# Mutations in a nanobody directed at an anti-sigma factor antagonist

The target was an anti-sigma factor antagonist from a Bacteroidota bacterium.

Target sequence: MSFNPDLNMTYSQEQHGKVLVFRLEGSLMGDTTQQQFKETLLRLLDAGQKNFILDMSAVRNVNSSGLGSLITLFSRTRSAGGEFILAALPANVRNLLHITRLDTVFTIKESVAEALQSVQ

Starting nanobody, numbered sequentially along the chain: EVQLAESGGGLVEPGGSLRLSCAASGRTSDILRTGWGRQAPGKQRELVATIYIVGLTAYVDSVKGRFTISRDNAKNTVYLQMNSLKPEDTAVYYCNAFEIDSSGNSSSSWGQGTQVTVSS

Structure prediction before any mutation:
Amino acid sequence: MSFNPDLNMTYSQEQHGKVLVFRLEGSLMGDTTQQQFKETLLRLLDAGQKNFILDMSAVRNVNSSGLGSLITLFSRTRSAGGEFILAALPANVRNLLHITRLDTVFTIKESVAEALQSVQ
Amino acid sequence: EVQLAESGGGLVEPGGSLRLSCAASGRTSDILRTGWGRQAPGKQRELVATIYIVGLTAYVDSVKGRFTISRDNAKNTVYLQMNSLKPEDTAVYYCNAFEIDSSGNSSSSWGQGTQVTVSS
Repeated sequence: MSFNPDLNMTYSQEQHGKVLVFRLEGSLMGDTTQQQFKETLLRLLDAGQKNFILDMSAVRNVNSSGLGSLITLFSRTRSAGGEFILAALPANVRNLLHITRLDTVFTIKESVAEALQSVQ
Repeated sequence: EVQLAESGGGLVEPGGSLRLSCAASGRTSDILRTGWGRQAPGKQRELVATIYIVGLTAYVDSVKGRFTISRDNAKNTVYLQMNSLKPEDTAVYYCNAFEIDSSGNSSSSWGQGTQVTVSS
């Protein structure tokens, strides 16, 4: 199986107090890597992590499967009493959330710094 | 390409109920969101109820508590249960599917529409 950087995602994570920040790169297209990312966050949530920030500044593309995963993570985090924040959206992703009306669902901040401030 | 077929419209007295159905066929794998729009005479079409692929629902204020959208994934069918119908609900109701493909391109498909008339 060949990898296409435009079709795959990678991520890194960094703890900031009670908040876990994930920096995403590439594309959220529902492939194996994106599914592993989703499962990782769900396990962290089950283990008691409640506050997540996704730094999306290096995200290139998102499809329906990728958006579905973000909705699931948002919903599960809210149900556990936590915060799930999308930060630093590229223009194309911001527009996609607007036309899908998910900009009224997600908590969105202009930067990771702003997102960190909002989670007290 | 997705194809949408509505049914269930009709004439009903104020306070009555109707259940609309929308069967989706063709290629459905890119659907993020299915919903119902309505267009009353002289007005623009408005989405009134939506359901995302992971089950998240949203409604406009004018129908909250009266309309319920649901989905049967095995039948690729979305339903709109409309209760406590009012004359202002009179409109042509259209099924809508919003898709995002593997390249991030979005598209919107509409069905043929079904007339709902609420009149004494």

All structures and mutational effects described here were inferred from computational predictions, and none was measured.

## Phe98Trp

Predicted engagement of the target by the Phe98Trp candidate waned sharply relative to the starting design, which served as the first reference. Phe98, in the binder's CDR3, had rested against target Ile99 and Thr100. With tryptophan, the complex could not be modelled reliably. The larger indole ring may not have fitted the space available there.

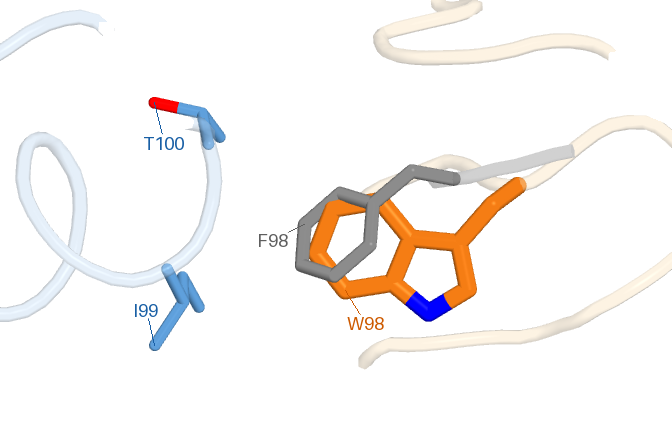
Phe98Trp beside target Ile99 and Thr100, with the old side chain in gray, the new one in orange and target residues in blue. In every panel, a dashed line is a polar contact in that particular model; the description keeps to bonds found in a majority of the models.

## Asp101Asn

The Asp101Asn candidate was predicted to bind less well and was dropped. This CDR3 residue had only grazed target Asn63, and the neutral amide added only a faint touch on target Ser64. Elsewhere, the backbone of binder Ser102 gained a hydrogen bond to target Asn63, but binder Asp30 lost its backbone hydrogen bond to target Ser64, and binder Leu32 and Ile53 lost their packing on target Ser64 and Gly68, respectively. Removing a peripheral charge apparently shifted how the loops sat.

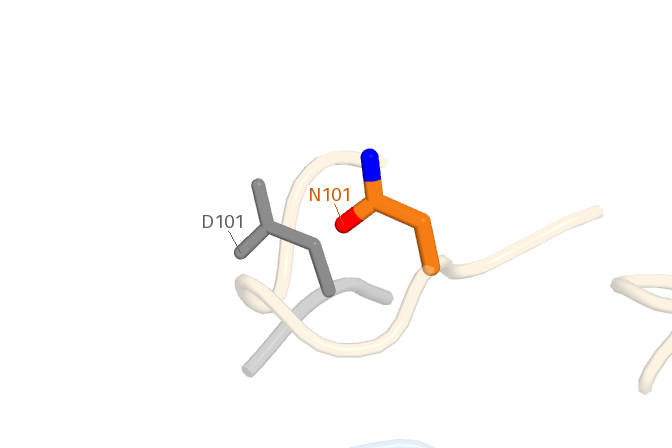
Asp101Asn, with no target residue near enough to be drawn.

## Val54Thr

The model estimated that Val54Thr boosted binding greatly, and this candidate became the reference. In CDR2, threonine lay against target Gly68 and Ile71 just as valine had, while the backbone of binder Ser103 gained a hydrogen bond to target Asn61. Threonine keeps valine's branched shape but trades a methyl for a hydroxyl, which might suit a partly exposed position. The local contacts did not explain so large a gain.

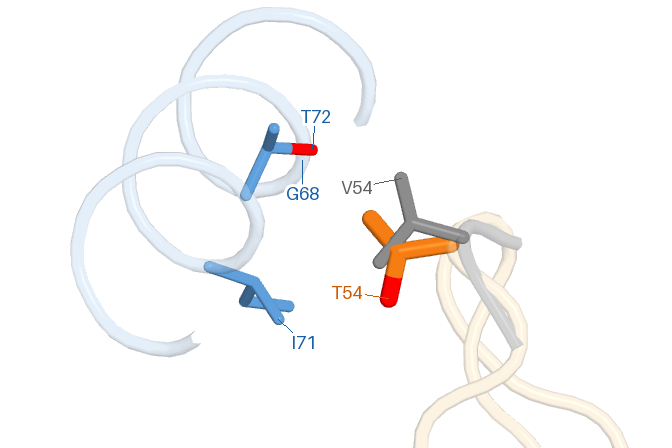
Val54Thr with target Gly68, Ile71 and Thr72.

## Tyr52Ile

Tyr52Ile was flagged for a large predicted loss of affinity. The CDR2 tyrosine had packed against target Ile71 and Leu102 and formed a hydrogen bond with the backbone of target Thr100. No dependable binding mode emerged with isoleucine, which is hydrophobic but has neither the ring's reach nor its hydroxyl. Either omission could have mattered.

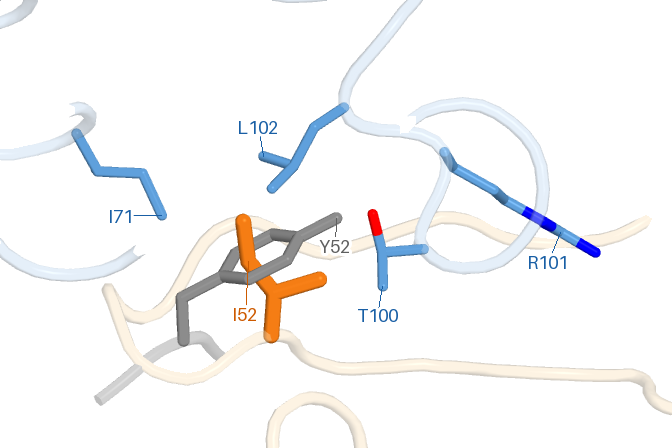
Tyr52Ile among target Ile71, Thr100, Arg101 and Leu102.

## Phe98Trp/Asp101Leu/Ser103Thr

In the prediction, the Phe98Trp/Asp101Leu/Ser103Thr candidate seemed to bind far less strongly than the reference, and its placement was uncertain. These CDR3 mutations affected the ring against target Ile99 and Thr100, a glancing contact with target Asn63, and the residue whose backbone bonded to target Asn61. Phe98Trp had been damaging alone and could have sufficed, so little could be concluded about its companions.

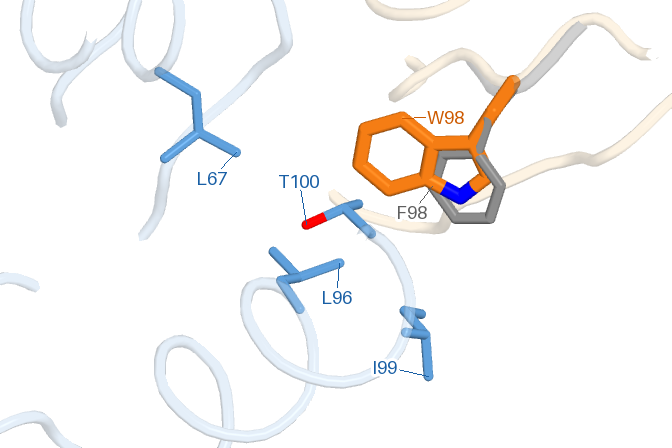
Phe98Trp, overlaid on the reference's pose, with target Leu67, Leu96, Ile99 and Thr100.

## Phe98Ala

For the Phe98Ala candidate, computed affinity fell steeply, and no credible complex was obtained. A lone methyl group could hardly replace the ring's packing against target Ile99 and Thr100. Since both enlarging and shrinking binder residue 98 had been costly, the site appeared to favor a side chain close to phenylalanine in size.

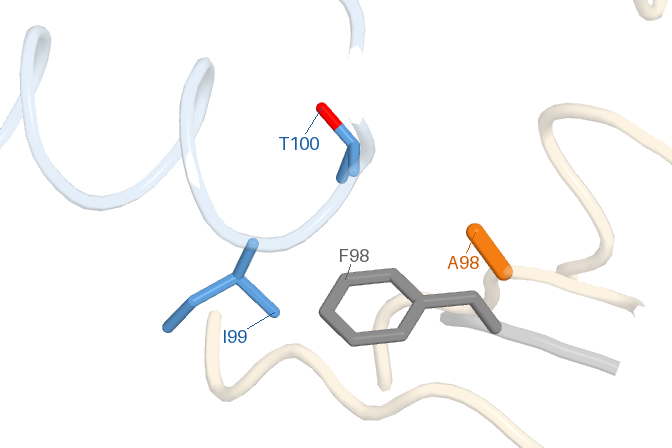
Phe98Ala next to target Ile99 and Thr100.

## Gly104Arg

Modelled engagement of the target by the Gly104Arg candidate weakened greatly. The CDR3 glycine had brushed target Asn61 and Val62, whereas arginine found no lasting partner, and neighboring binder Ser103 lost its backbone hydrogen bond to target Asn61. Glycine permits close approaches and unusual backbone angles, either of which this stretch of loop may have needed.

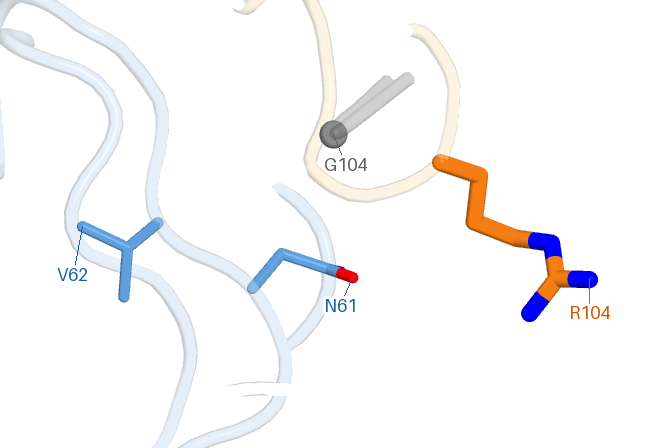
Gly104Arg near target Asn61 and Val62.

## Ile100Leu

The Ile100Leu candidate was set aside, with much weaker predicted binding. In CDR3, isoleucine had packed against target Asn63 and Ser64, and its backbone had bonded to both that serine's backbone and, apparently, its side chain. Leucine also reached target Leu67 and Leu96, but the backbone-to-backbone bond disappeared. Binder Asp30 and Leu32 lost their backbone bonds to target Ser64 too, and binder Ile53 left target Gly68.

A new backbone bond from binder Ser102 to target Asn63 did not compensate. Moving the side chain's branch point seemed to buy hydrophobic contact at the expense of the geometry around target Ser64.

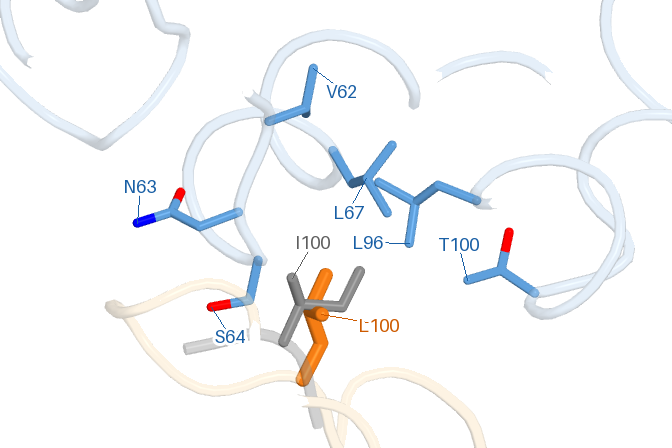
Ile100Leu with target Val62, Asn63, Ser64, Leu67, Leu96 and Thr100.

## Ile100Phe/Ser102Glu/Ser106Arg

The model estimated that Ile100Phe/Ser102Glu/Ser106Arg diminished binding severely, leaving no trustworthy arrangement of the chains. Binder Ser102 had lightly touched target Met29 and Asn63, and binder Ser106 had skimmed target Leu96 and Ile99. A bulky ring at the sensitive binder position 100 was a plausible cause, although the new charges near nonpolar residues could also have contributed.

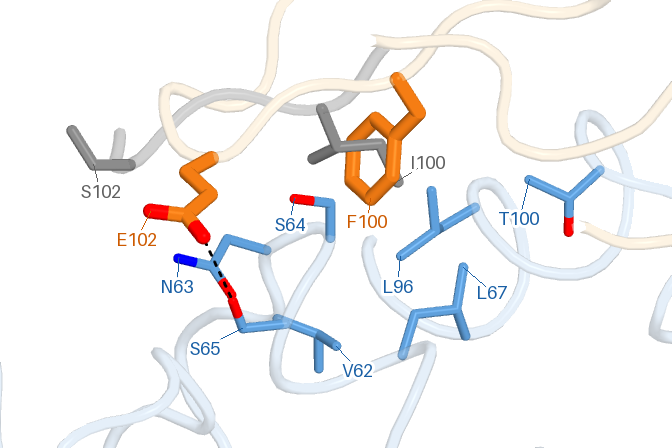
Ile100Phe and Ser102Glu, with target Val62, Asn63, Ser64, Ser65, Leu67, Leu96 and Thr100.

## Tyr52Phe/Ile53Asp/Ile100Leu

Tyr52Phe/Ile53Asp/Ile100Leu drew a flag for a large computed drop in affinity, and the binder could not be placed with confidence. The mutations removed the hydroxyl that bonded to the backbone of target Thr100, put a charge where the binder had packed against target Gly68, and repeated the unfavorable leucine substitution. With Ile100Leu present, the cost of the CDR2 changes could not be separated out.

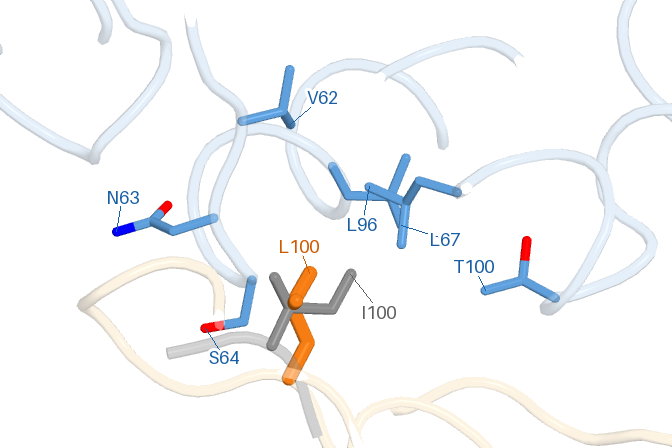
Ile100Leu, shown with target Val62, Asn63, Ser64, Leu67, Leu96 and Thr100.

## Ile53Leu

The Ile53Leu candidate seemed, in the model, to bind about as strongly as the reference and was not carried forward. The CDR2 side chain exchanged packing on target Gly68 for packing on target Ser64. One nonpolar contact evidently served as well as the other, in contrast to the same swap at binder position 100.

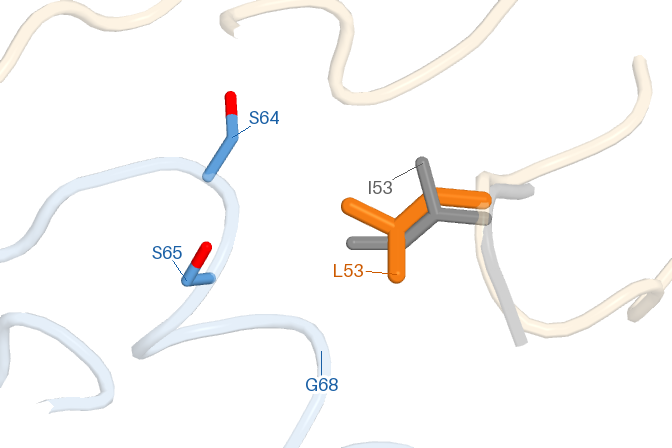
Ile53Leu beside target Ser64, Ser65 and Gly68.

## Asp30Arg

For the Asp30Arg candidate, expected affinity dropped far below that of the reference, with no reliable complex. Asp30, in CDR1, had bonded to target Ser64 through its backbone, which arginine could in principle also do. The contacts therefore did not explain the loss, though the longer, oppositely charged side chain may have altered the loop's conformation.

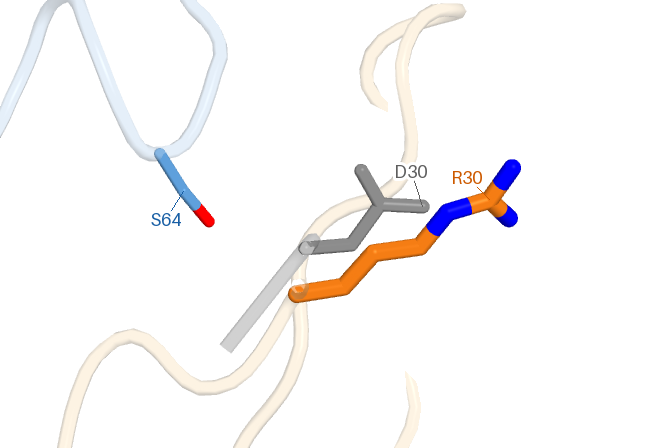
Asp30Arg near target Ser64.

## Leu56Gly

Predicted engagement of the target by the Leu56Gly candidate declined drastically, and no convincing bound structure resulted. The CDR2 leucine had covered target Ile71 and Val105. Glycine removed that hydrophobic cover and probably also loosened a loop that supplied several other interface residues.

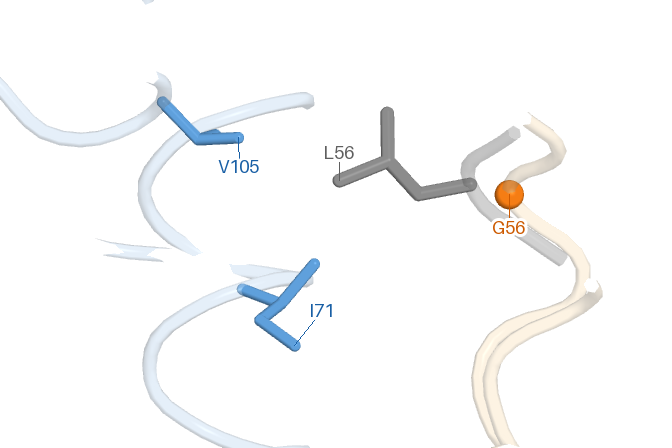
Leu56Gly with target Ile71 and Val105.

## Ile53Asn

The Ile53Asn candidate was predicted to bind better and was kept as the new reference, carrying Val54Thr with it. Asparagine gave up the packing on target Gly68 and formed a hydrogen bond to the backbone of target Ser64. Because isoleucine and leucine had performed alike here, the gain plausibly came from a neutral polar group satisfying an accessible backbone atom.

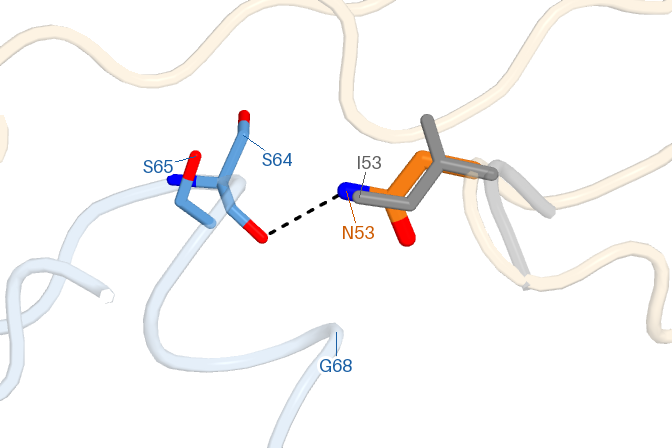
Ile53Asn alongside target Ser64, Ser65 and Gly68.

## Ile31Met/Asp101Asn/Ser106Met

The model estimated that Ile31Met/Asp101Asn/Ser106Met reduced binding greatly. Binder residue 31, in CDR1, still only skimmed target Ser64, and binder residue 101 kept its faint contact with target Asn63 but not with Val62. Binder Met106 packed against target Leu96 and Ile99, yet binder Ile100 lost its backbone-to-backbone bond with target Ser64. Asp101Asn had been unfavorable earlier and was a suspect, but no mutation was isolated in this background.

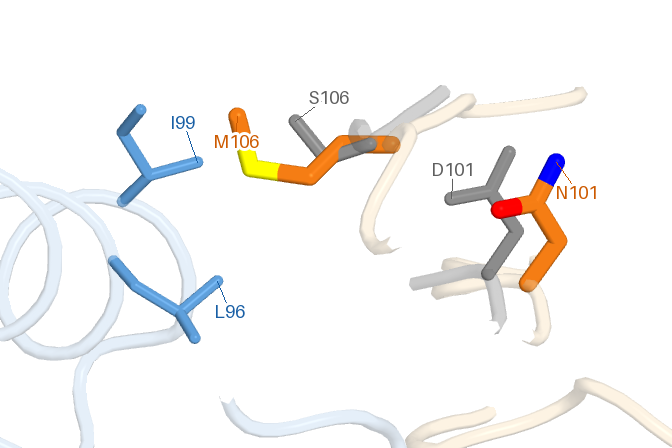
Ser106Met and Asp101Asn, with target Leu96 and Ile99.

## Ser106Tyr

Ser106Tyr was flagged as probably neutral for predicted affinity, and the reference stood. The aromatic ring turned a marginal CDR3 contact with target Leu96 and Ile99 into real packing. The site thus had room for bulk, but covering more of this surface brought no evident benefit.

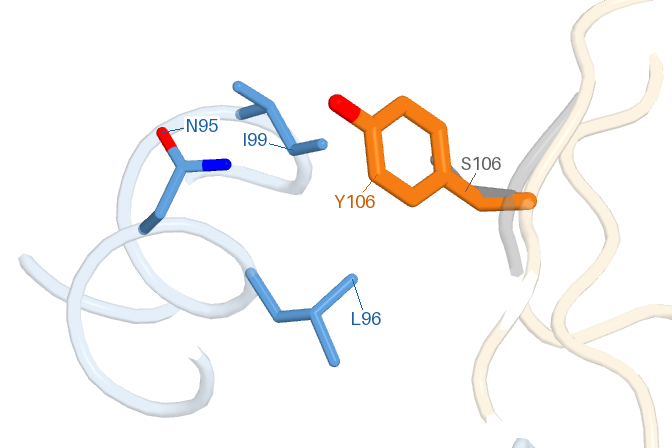
Ser106Tyr with target Asn95, Leu96 and Ile99.

## Arg33Phe/Ala58Leu/Asn105Tyr

The Arg33Phe/Ala58Leu/Asn105Tyr candidate appeared in the prediction to bind more strongly than the reference and replaced it. In CDR1, Arg33 had bonded to the backbone of target Thr100 but had lain near the like charge of target Arg101. Phenylalanine gave up both the bond and the charge, and packed against that threonine. In CDR2, Leu58 reached target Val105, with which alanine had made no stable contact. Binder residue 105, in CDR3, had no steady partner before or after.

Relief of repulsion and added hydrophobic packing were both reasonable explanations, but no single mutation could be credited.

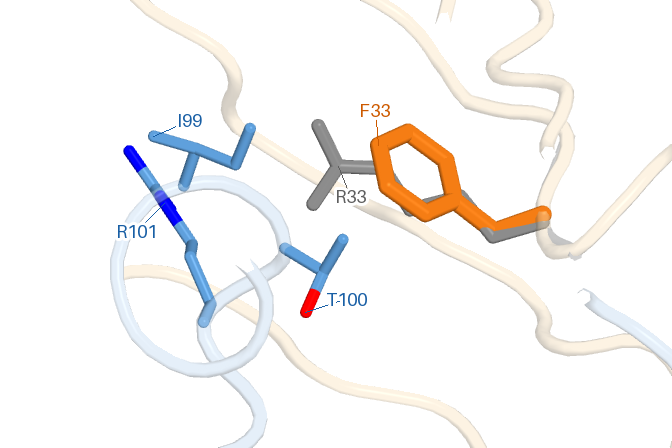
Arg33Phe beside target Ile99, Thr100 and Arg101.

## Leu32Ser

For the Leu32Ser candidate, modelled affinity fell markedly, far short of the reference. The CDR1 leucine had packed against target Ser64, Leu67 and Thr100. Serine kept the backbone hydrogen bond and packing at target Ser64 but reached neither of the others, and binder Ile100 lost its backbone-to-backbone bond with that serine. The leucine probably both filled a hydrophobic space and steadied the adjacent CDR3.

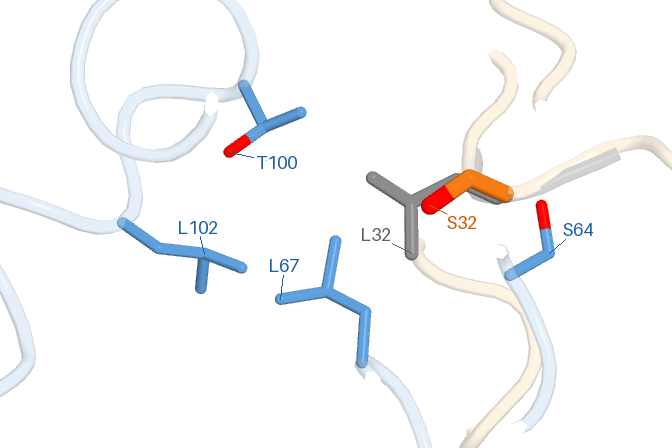
Leu32Ser among target Ser64, Leu67, Thr100 and Leu102.

## The resulting design

The best design overall carried Arg33Phe/Ile53Asn/Val54Thr/Ala58Leu/Asn105Tyr. It was predicted to bind far better than the starting nanobody, and its interface was modelled with confidence.

Final sequence: EVQLAESGGGLVEPGGSLRLSCAASGRTSDILFTGWGRQAPGKQRELVATIYNTGLTLYVDSVKGRFTISRDNAKNTVYLQMNSLKPEDTAVYYCNAFEIDSSGYSSSSWGQGTQVTVSS

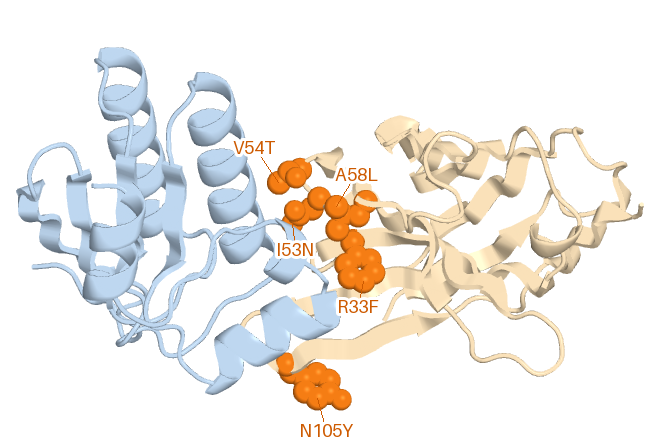
The whole final complex, with the target in pale blue, the binder in pale orange and the side chains that differ from the start as orange spheres.

## What the target asked of a binder

The predictions favored a binder that surrounded target Ser64 with hydrogen bonds, made by the backbones of binder Asp30, Leu32 and Ile100 and by the side chain of binder Asn53. Several unfavorable candidates weakened this network, even when they added packing.

The neighboring, largely nonpolar surface favored well-fitted side chains on the binder: Leu32 against target Leu67 and Thr100, Phe98 against target Ile99 and Thr100, and the branched Ile100 against target Asn63, Ser64 and Leu96. In CDR2, the predictions favored Tyr52 on target Ile71 and Leu102, with its bond to the backbone of target Thr100, the small polar Thr54 by target Gly68 and Ile71, and Leu56 over target Ile71 and Val105. Binder Phe33 and Leu58 extended the packing but were supported only as part of a combination.

The predictions argued against shrinking binder Leu32, Leu56 or Phe98, enlarging Phe98 to tryptophan, and putting isoleucine at position 52 or leucine at position 100. They also disfavored arginine in place of binder Asp30 or Gly104 and asparagine in place of binder Asp101, although those side chains showed little direct contact with the target.